A histidine near the start of the chain marked the binding site on the target, a bacterial stress-response A/B barrel domain-containing protein. It lay on a strand alongside hydrophobic residues, with helices and a charged loop completing the site. The binder was a helical minibinder of 93 residues. All structures and effects on binding were computed, not measured, and reflect how a structure prediction model judged the interface.

Target sequence: MINHIVLLKCRADIAEQQLSNLFCSLHDLVEKIPGLQSCTSGSNCSPEGMNRGYSHAFYMHFCSEQSRDAYLTHPQHEQVKLLIADALEKTKDNLLVMDF

Starting binder sequence: DRRRRRLLRRLRRLIRLLFSAIRRFNISLRRKHPSSGQKSRSQQAQEIQELLKATKNLLKEAISTNGKDDKKEVKKYEKQIDEAEQKFLLMFI

Co-folded model of the target and the binder:
């Protein structure tokens, strides 16, 4: 059982509709990728400003390490990666990944 | 000077090695059955991270010792290193 957490530094100039389309596309993967059980996403809502520039996150739950590994190279997910790459700031350290 | 040229050649070599290691890792991730004796996914990723660190340190040295004549070449290498790092990180999201 794998919890896959991704923090993103999204561009300040990105259109709200573009972000909405991106996260909808991520959520849609639950129906398309075997072993991907759930996806949750959102913008930072903590008021303390301790987010270190990471403005958004998504969180996925996988039934196994094998299903998480298959997801990383799945063709449907690869298409969504293009949307993620376009949404990111063009700065160093613009994403962070933690699995547990 | 001769030291600067040597430094830029080393930087170019590390960048080439970096892209090669990332390509091999991407291929390794797509295999259904890892081969016996193959480095673990963790070992491969660690080697890429160490290579990234070494390459970035050499870039910093090139920037600090570089003359105006090399500014465009160093900026090109900085861009290539950023591209490689982004490509690597995107493999894990």
């Amino acid at each position: 059982m794998i919890n896959h957490i991704v923090l993103l530094k999204c561009r300040a100039d990105i259109a709200e509709q573009q972000l909405s389309n991106l996260f909808c596309s991520l959520h849609d993967l639950v129906e398309k990728i075997p072993g991907l059980q759930s996806c949750t996403s959102g913008s930072n809502c903590s008021p303390e400003g301790m987010n270190r520039g990471y403005s958004h996150a998504f969180y996925m739950h996988f039934c196994s390490e094998q299903s998480r590994d298959a997801y990383l190279t799945h063709p449907q997910h690869e298409q969504v990666k293009l949307l993620i790459a376009d949404a990111l700031e063009k700065t160093k350290d613009n994403l962070l990944v933690m699995d547990f | 000077d001769r030291r600067r040229r040597r430094l830029l050649r080393r930087l170019r070599r590390l960048i080439r090695l970096l892209f090669s290691a990332i390509r091999r890792f991407n291929i390794s991730l797509r295999r259904k059955h890892p081969s016996s004796g193959q480095k673990s996914r963790s070992q491969q990723a660690q080697e890429i991270q160490e290579l990234l660190k070494a390459t970035k340190n050499l870039l910093k040295e090139a920037i600090s010792t570089n003359g105006k004549d090399d500014k465009k070449e160093v900026k090109k290498y900085e861009k290539q290193i950023d591209e490689a790092e982004q490509k690597f990180l995107l493999m894990f999201i």

At the outset, the binder's terminal I93 rested against target V6, K81, I84 and L95 and made backbone hydrogen bonds with H4, Y71 and H77. On the binder's third helix, Q86 hydrogen-bonded to target N94, L89 lay against L95, and the L90 backbone bonded to K81. Binder R30 and R41 formed salt bridges with target E78 and D69, respectively. Each step applied one or more swaps to the working design, the best binder up to that point.

## Step 1: D82→E

The swap D82→E roughly matched the working design in predicted binding. On the third helix, the aspartate had only grazed target K92, and the longer glutamate found no stable partner. Binder R41 also moved away from the like charge of target R68. Lengthening the acid brought no evident benefit, and the swap was not kept.

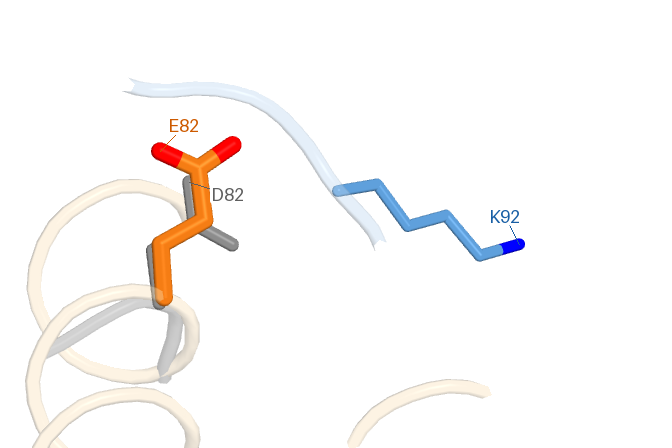
D82→E is shown near target K92, with the old side chain in gray, the new one in orange and target residues in blue. Throughout, dashed lines are the polar contacts of just the one model drawn; the text counts only contacts that most of the models share.

## Step 2: D82→N, Q86→K and F92→Y

Introduced together, D82→N, Q86→K and F92→Y were predicted to impair binding severely. Binder D82 had been at the edge of target K92, Q86 had bonded to N94, and F92 had brushed H4, L72 and V97. The variant could not be placed reliably, so its contacts were unknown. A lysine near the target's lysine-bearing loop, or a hydroxyl near hydrophobic residues, might have been unfavorable, but no swap was isolated.

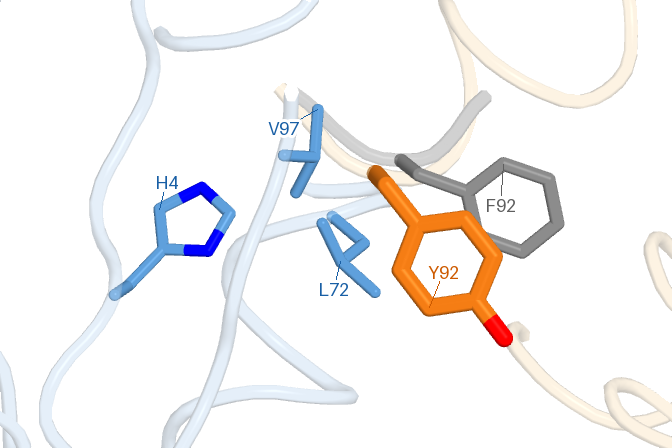
F92→Y is shown with target H4, L72 and V97.

## Step 3: R41→V

The R41→V variant was predicted to lose much of its affinity. The arginine, on the second helix, had paired with target D69 while lying close to R68. Short, uncharged valine held no lasting contact with the target. The salt bridge was apparently worth more than any relief from repulsion by R68, and the arginine stayed.

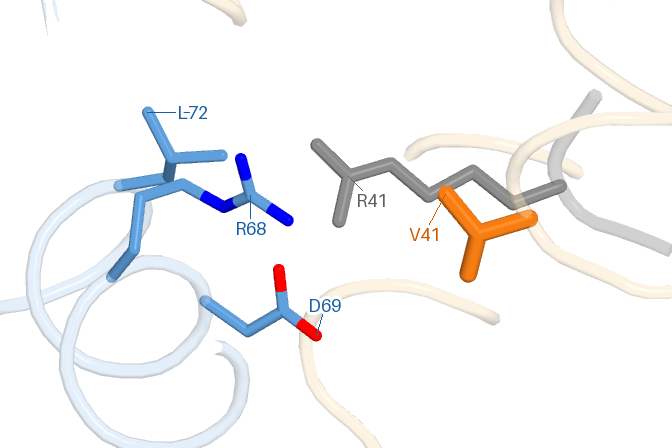
R41→V is shown with target R68, D69 and L72.

## Step 4: R41→L

Predicted affinity after R41→L stood below that of the working design, though by less than with valine. Leucine likewise gave up the bridge to target D69 without replacing it, and binder I93 lost its packing against target K81. A longer hydrophobic side chain seemed no substitute for the charge, so this swap was also dropped.

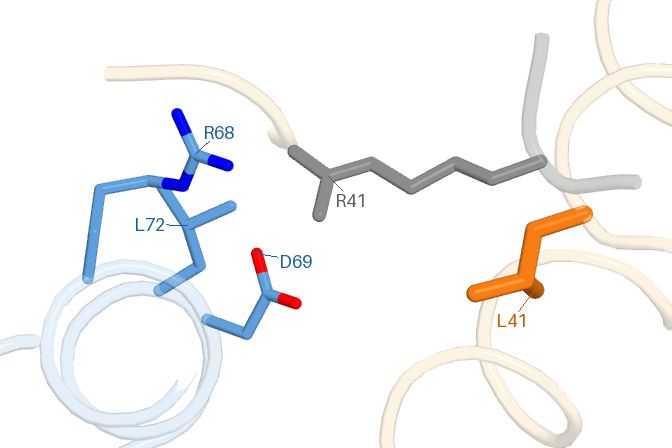
R41→L is shown beside target R68, D69 and L72.

## Step 5: L90→W

The swap L90→W performed about as well as the working design in the prediction. Tryptophan kept this third-helix position's backbone bond to target K81 and added packing against K81, I84, A85, L88 and L95. Binder L89 and I93 both reached target V97, while R41 drew away from R68. This largely hydrophobic patch had room for a big ring, but the added contacts did not account for the unchanged outcome. Leucine was retained.

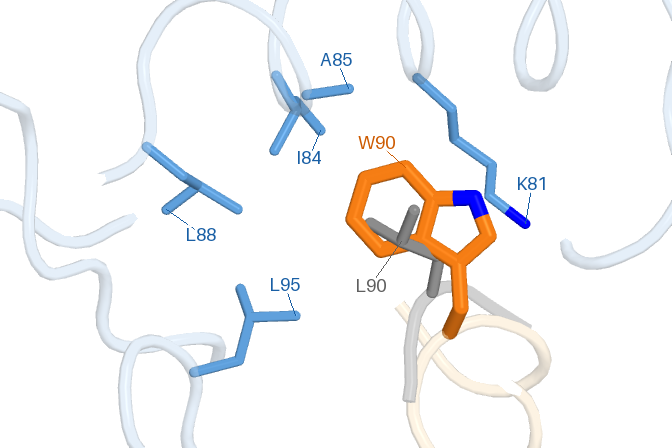
L90→W is shown with target K81, I84, A85, L88 and L95.

## Step 6: I93→M

When introduced at the binder's terminus, I93→M weakened predicted binding. Methionine preserved the backbone bonds to target H4, Y71 and H77 and the packing against V6, K81 and I84, but lost L95. The flexible, unbranched chain may have fitted this pocket less snugly than a branched one, and it was not adopted.

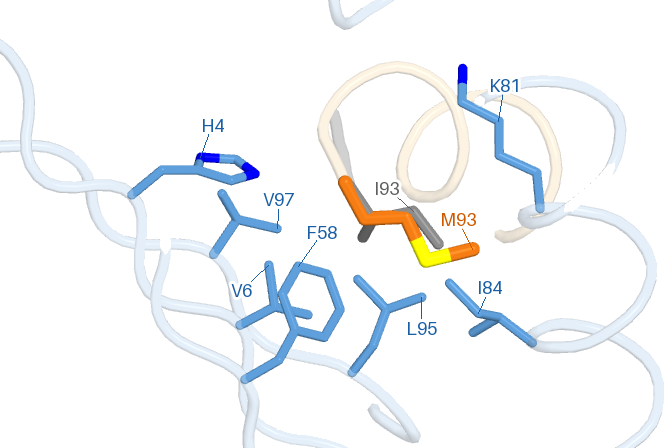
I93→M is shown among target H4, V6, F58, K81, I84, L95 and V97.

## Step 7: R41→Y

The R41→Y variant was expected to suffer a large loss of affinity. Tyrosine made only glancing contact with target D69, in place of the salt bridge. Binder F92 gained a backbone hydrogen bond to target H4, while I93 lost its packing on K81. As with valine and leucine, the missing positive charge was the likely cost, and arginine remained.

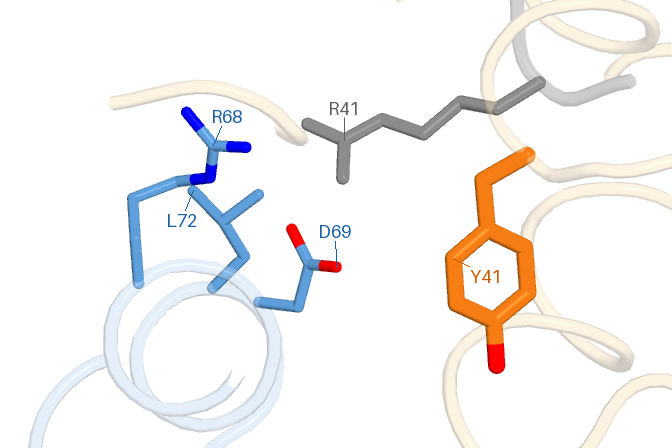
R41→Y is shown next to target R68, D69 and L72.

## Step 8: L89→W

Computed affinity after L89→W stood about level with that of the working design. Tryptophan lay against target L95 on the third helix's interface, as leucine had, and neighboring binder L90 picked up target A85. The larger ring found no new partner of its own, suggesting that leucine already supplied enough hydrophobic surface. The swap was set aside.

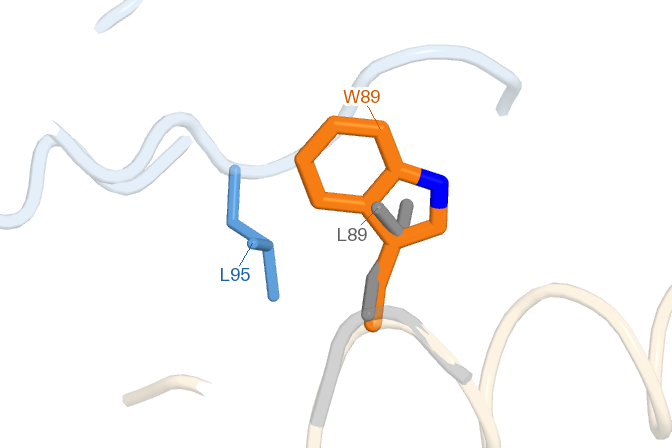
L89→W is shown with target L95.

## Step 9: Q86→T, F92→L and I93→V

The set Q86→T, F92→L and I93→V outperformed the working design in predicted binding. Threonine kept the hydrogen bond to target N94, and leucine, like phenylalanine, only skimmed H4, L72 and V97. Valine held the backbone bonds to H4 and Y71 and the packing on V6, K81 and L95, but gave up H77 and I84.

Meanwhile, the unchanged binder L90 settled against target I84, A85 and L95. Smaller side chains may have let the end of the helix seat more closely, although no single swap could be credited. All three were carried forward.

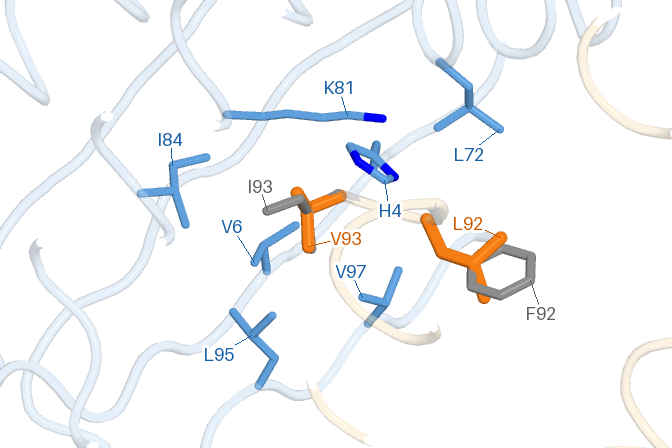
I93→V and F92→L are shown with target H4, V6, L72, K81, I84, L95 and V97.

## Step 10: L29→H, L89→M and L90→Y

Applied together, L29→H, L89→M and L90→Y sharply impaired predicted binding, and no dependable binding arrangement emerged. Binder L29, on the first helix, had lightly touched target T73. L89 had covered target L95, and L90 had packed against I84, A85 and L95. A tyrosine hydroxyl might have suited that patch poorly, but the swaps could not be separated, and tryptophan had earlier been tolerated there. All three leucines stayed.

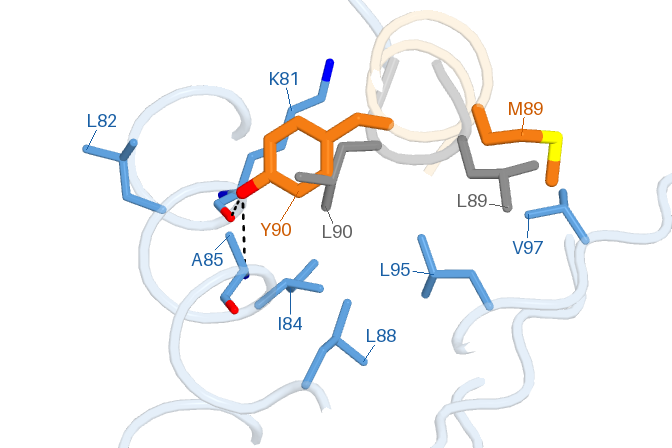
L90→Y and L89→M are shown with target K81, L82, I84, A85, L88, L95 and V97.

## Step 11: R30→G, R41→V and M91→A

The variant carrying R30→G, R41→V and M91→A was predicted to lose affinity heavily, and its position on the target was uncertain. It removed the arginines that paired with target E78 and D69, along with a methionine that had grazed L72 and K81. Glycine could also have destabilized the first helix. Because R41→V alone had been very damaging to the starting design, the cost of the other swaps was unclear. None was kept.

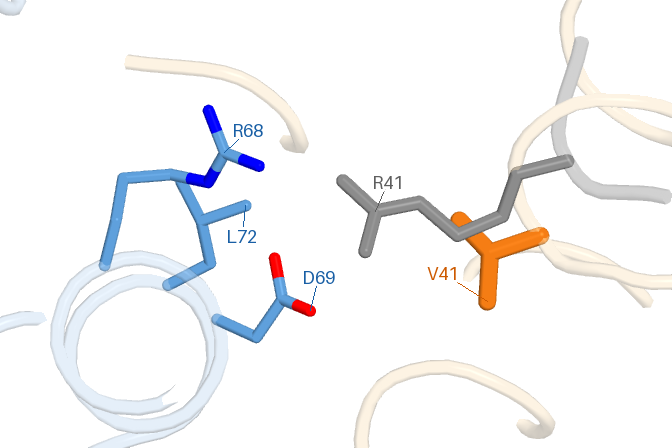
R41→V is shown near target R68, D69 and L72.

## Step 12: D82→I

Predicted affinity after D82→I stood above that of the working design. The aspartate had by then been packing against target K92, whereas isoleucine lay against K90 and T91 in the same loop. Binder E85 also gained a hydrogen bond to the backbone of target D93.

Although this loop was charged, the carbon chain of lysine and the methyl group of threonine offer nonpolar surface. Since glutamate had brought no gain in step 1, covering that surface seemed more useful than supplying an opposite charge. The swap joined the working design.

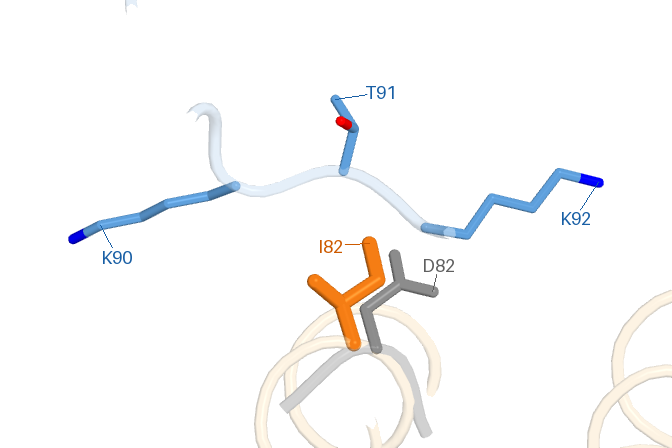
D82→I is shown with target K90, T91 and K92.

## Step 13: I81→A

The swap I81→A underperformed the working design in the prediction. Neither residue at this third-helix position made steady contact with the target. However, binder R30 lost both its salt bridge to target E78 and its packing on T73, and R41 moved away from R68. New contacts from binder R10 to target K92 and from binder Q44 to T73 apparently did not compensate. The isoleucine may have supported the arrangement of the binder's helices, and it was retained.

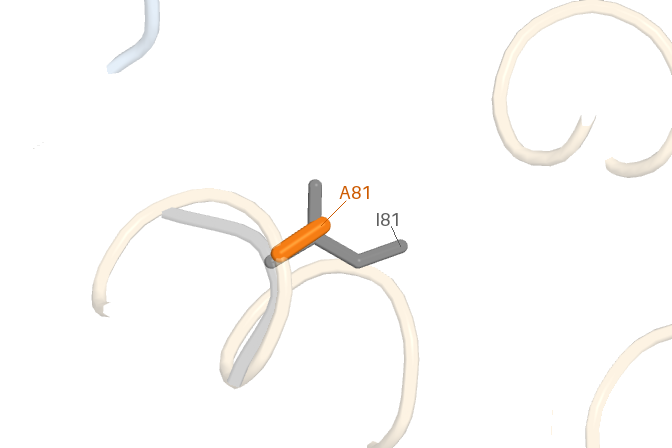
I81→A is shown, with no target residue close enough to be drawn.

## Step 14: F19→R, K56→S and K60→D

When introduced together, F19→R, K56→S and K60→D reduced predicted binding. Of these first- and second-helix residues, only K56 had reached the target, faintly touching K92 and D93, and none of the replacements held a contact. Binder R30 again lost target E78 and T73, and E85 lost its bond to the D93 backbone. Binder R10 came against the like-charged target K92. The harm therefore seemed indirect, perhaps a shift in how the helices sat, and the set was discarded.

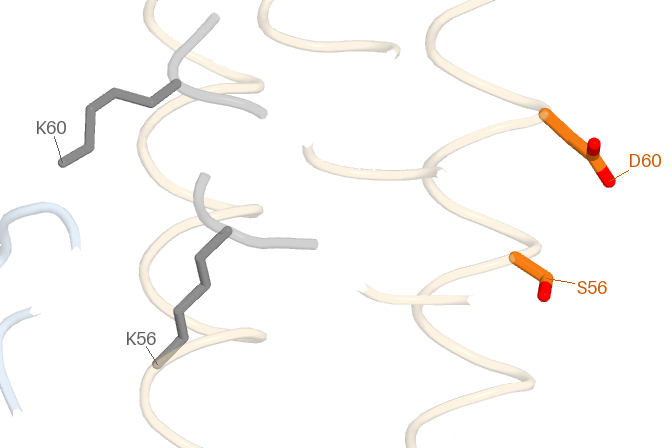
K56→S and K60→D are shown with the old binder laid onto the new pose and no target residue near enough to be drawn.

## Step 15: R41→E, E85→L and V93→I

The variant with R41→E, E85→L and V93→I was expected to lose a great deal of affinity. Glutamate at binder position 41 made no stable contact. Leucine at 85 packed on target K92, shedding both the repulsion from D93 and the bond to its backbone. Isoleucine at 93 gained target H77, I84 and V97 but lost K81, and binder L90 lost A85. Given the earlier swaps at 41, an acid in place of the partner of D69 was a plausible cause, though not an isolated one. The working design was unchanged.

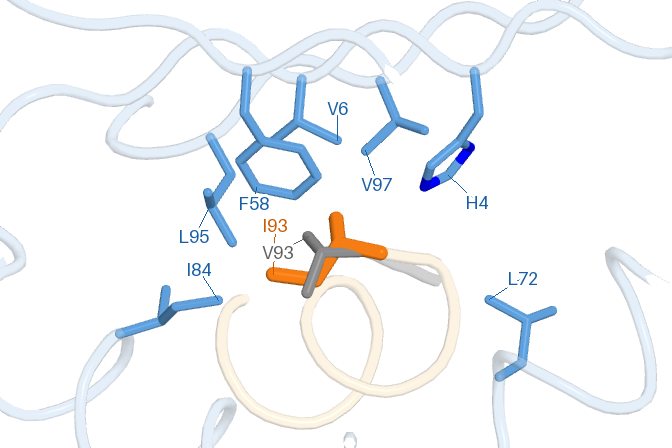
V93→I is shown with target H4, V6, F58, L72, I84, L95 and V97.

## Step 16: L29→M, H33→Q and S64→A

Modelled affinity after L29→M, H33→Q and S64→A stood roughly level with that of the working design. Methionine packed against target L72 and T73, where leucine had only brushed T73. Binder positions 33, in a loop, and 64, on the second helix, stayed clear of the target, and R41 moved away from target R68. The added packing brought no evident net gain, and the swaps were not adopted.

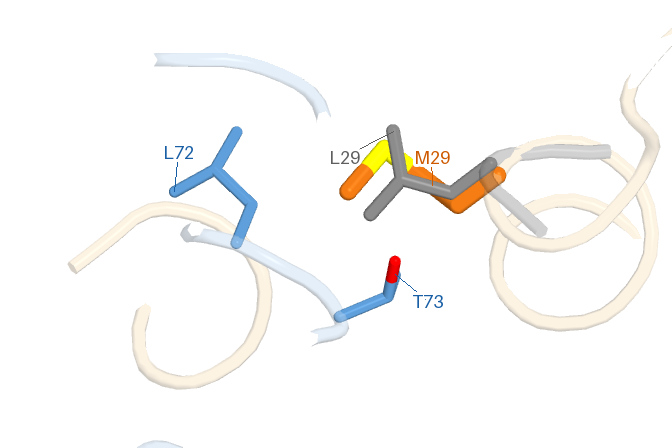
L29→M is shown with target L72 and T73.

## Step 17: L29→M, S64→A and K71→E

The set L29→M, S64→A and K71→E approximately matched the working design in predicted binding. This time methionine packed on target L72 alone. Binder positions 64 and 71 had no lasting target contact before or after, so the charge reversal on the third helix was probably too remote to matter. These swaps were also left out.

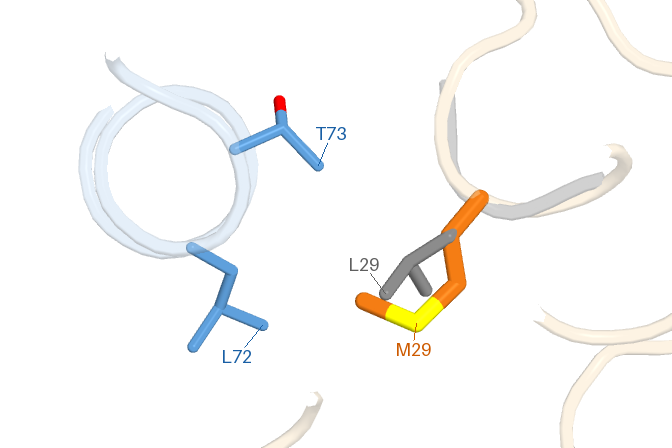
L29→M is shown beside target L72 and T73.

## The final design

The best design overall came from step 12 and carried D82→I, Q86→T, F92→L and I93→V. It was predicted to bind far better than the starting design, with a confidently modelled interface.

Final binder sequence: DRRRRRLLRRLRRLIRLLFSAIRRFNISLRRKHPSSGQKSRSQQAQEIQELLKATKNLLKEAISTNGKDDKKEVKKYEKQIIEAETKFLLMLV

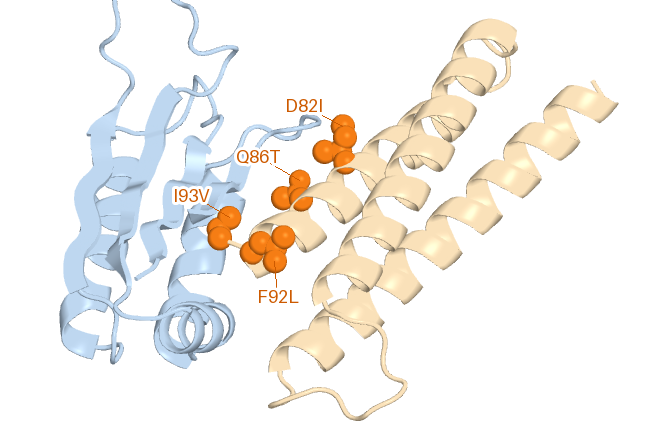
The whole final complex is shown with the target in pale blue, the binder in pale orange and the side chains that differ from the start as orange spheres.

## What the target wants from a binder

The predictions favored a branched hydrophobic residue at binder position 93, packing against target V6, K81 and L95 while its backbone bonded to H4 and Y71. Leucines at 89 and 90 sufficed to cover target L95, I84 and A85. A hydrophobic side chain at 82 was favored against target K90 and T91. The best design also used polar residues at 85 and 86 to bond to the target's D93 backbone and N94. Threonine at 86, leucine at 92 and valine at 93 were supported only as a set.

Against the target's helices, the predictions favored arginine at binder position 41, paired with D69 despite the nearby R68. Arginine at 30, paired with target E78, also appeared valuable, though that evidence was indirect. They argued against uncharged replacements at 41, methionine at 93 and shrinking binder I81, even though it lay off the interface. Extra contact alone, as with tryptophan at 89 or 90, gave no predicted advantage.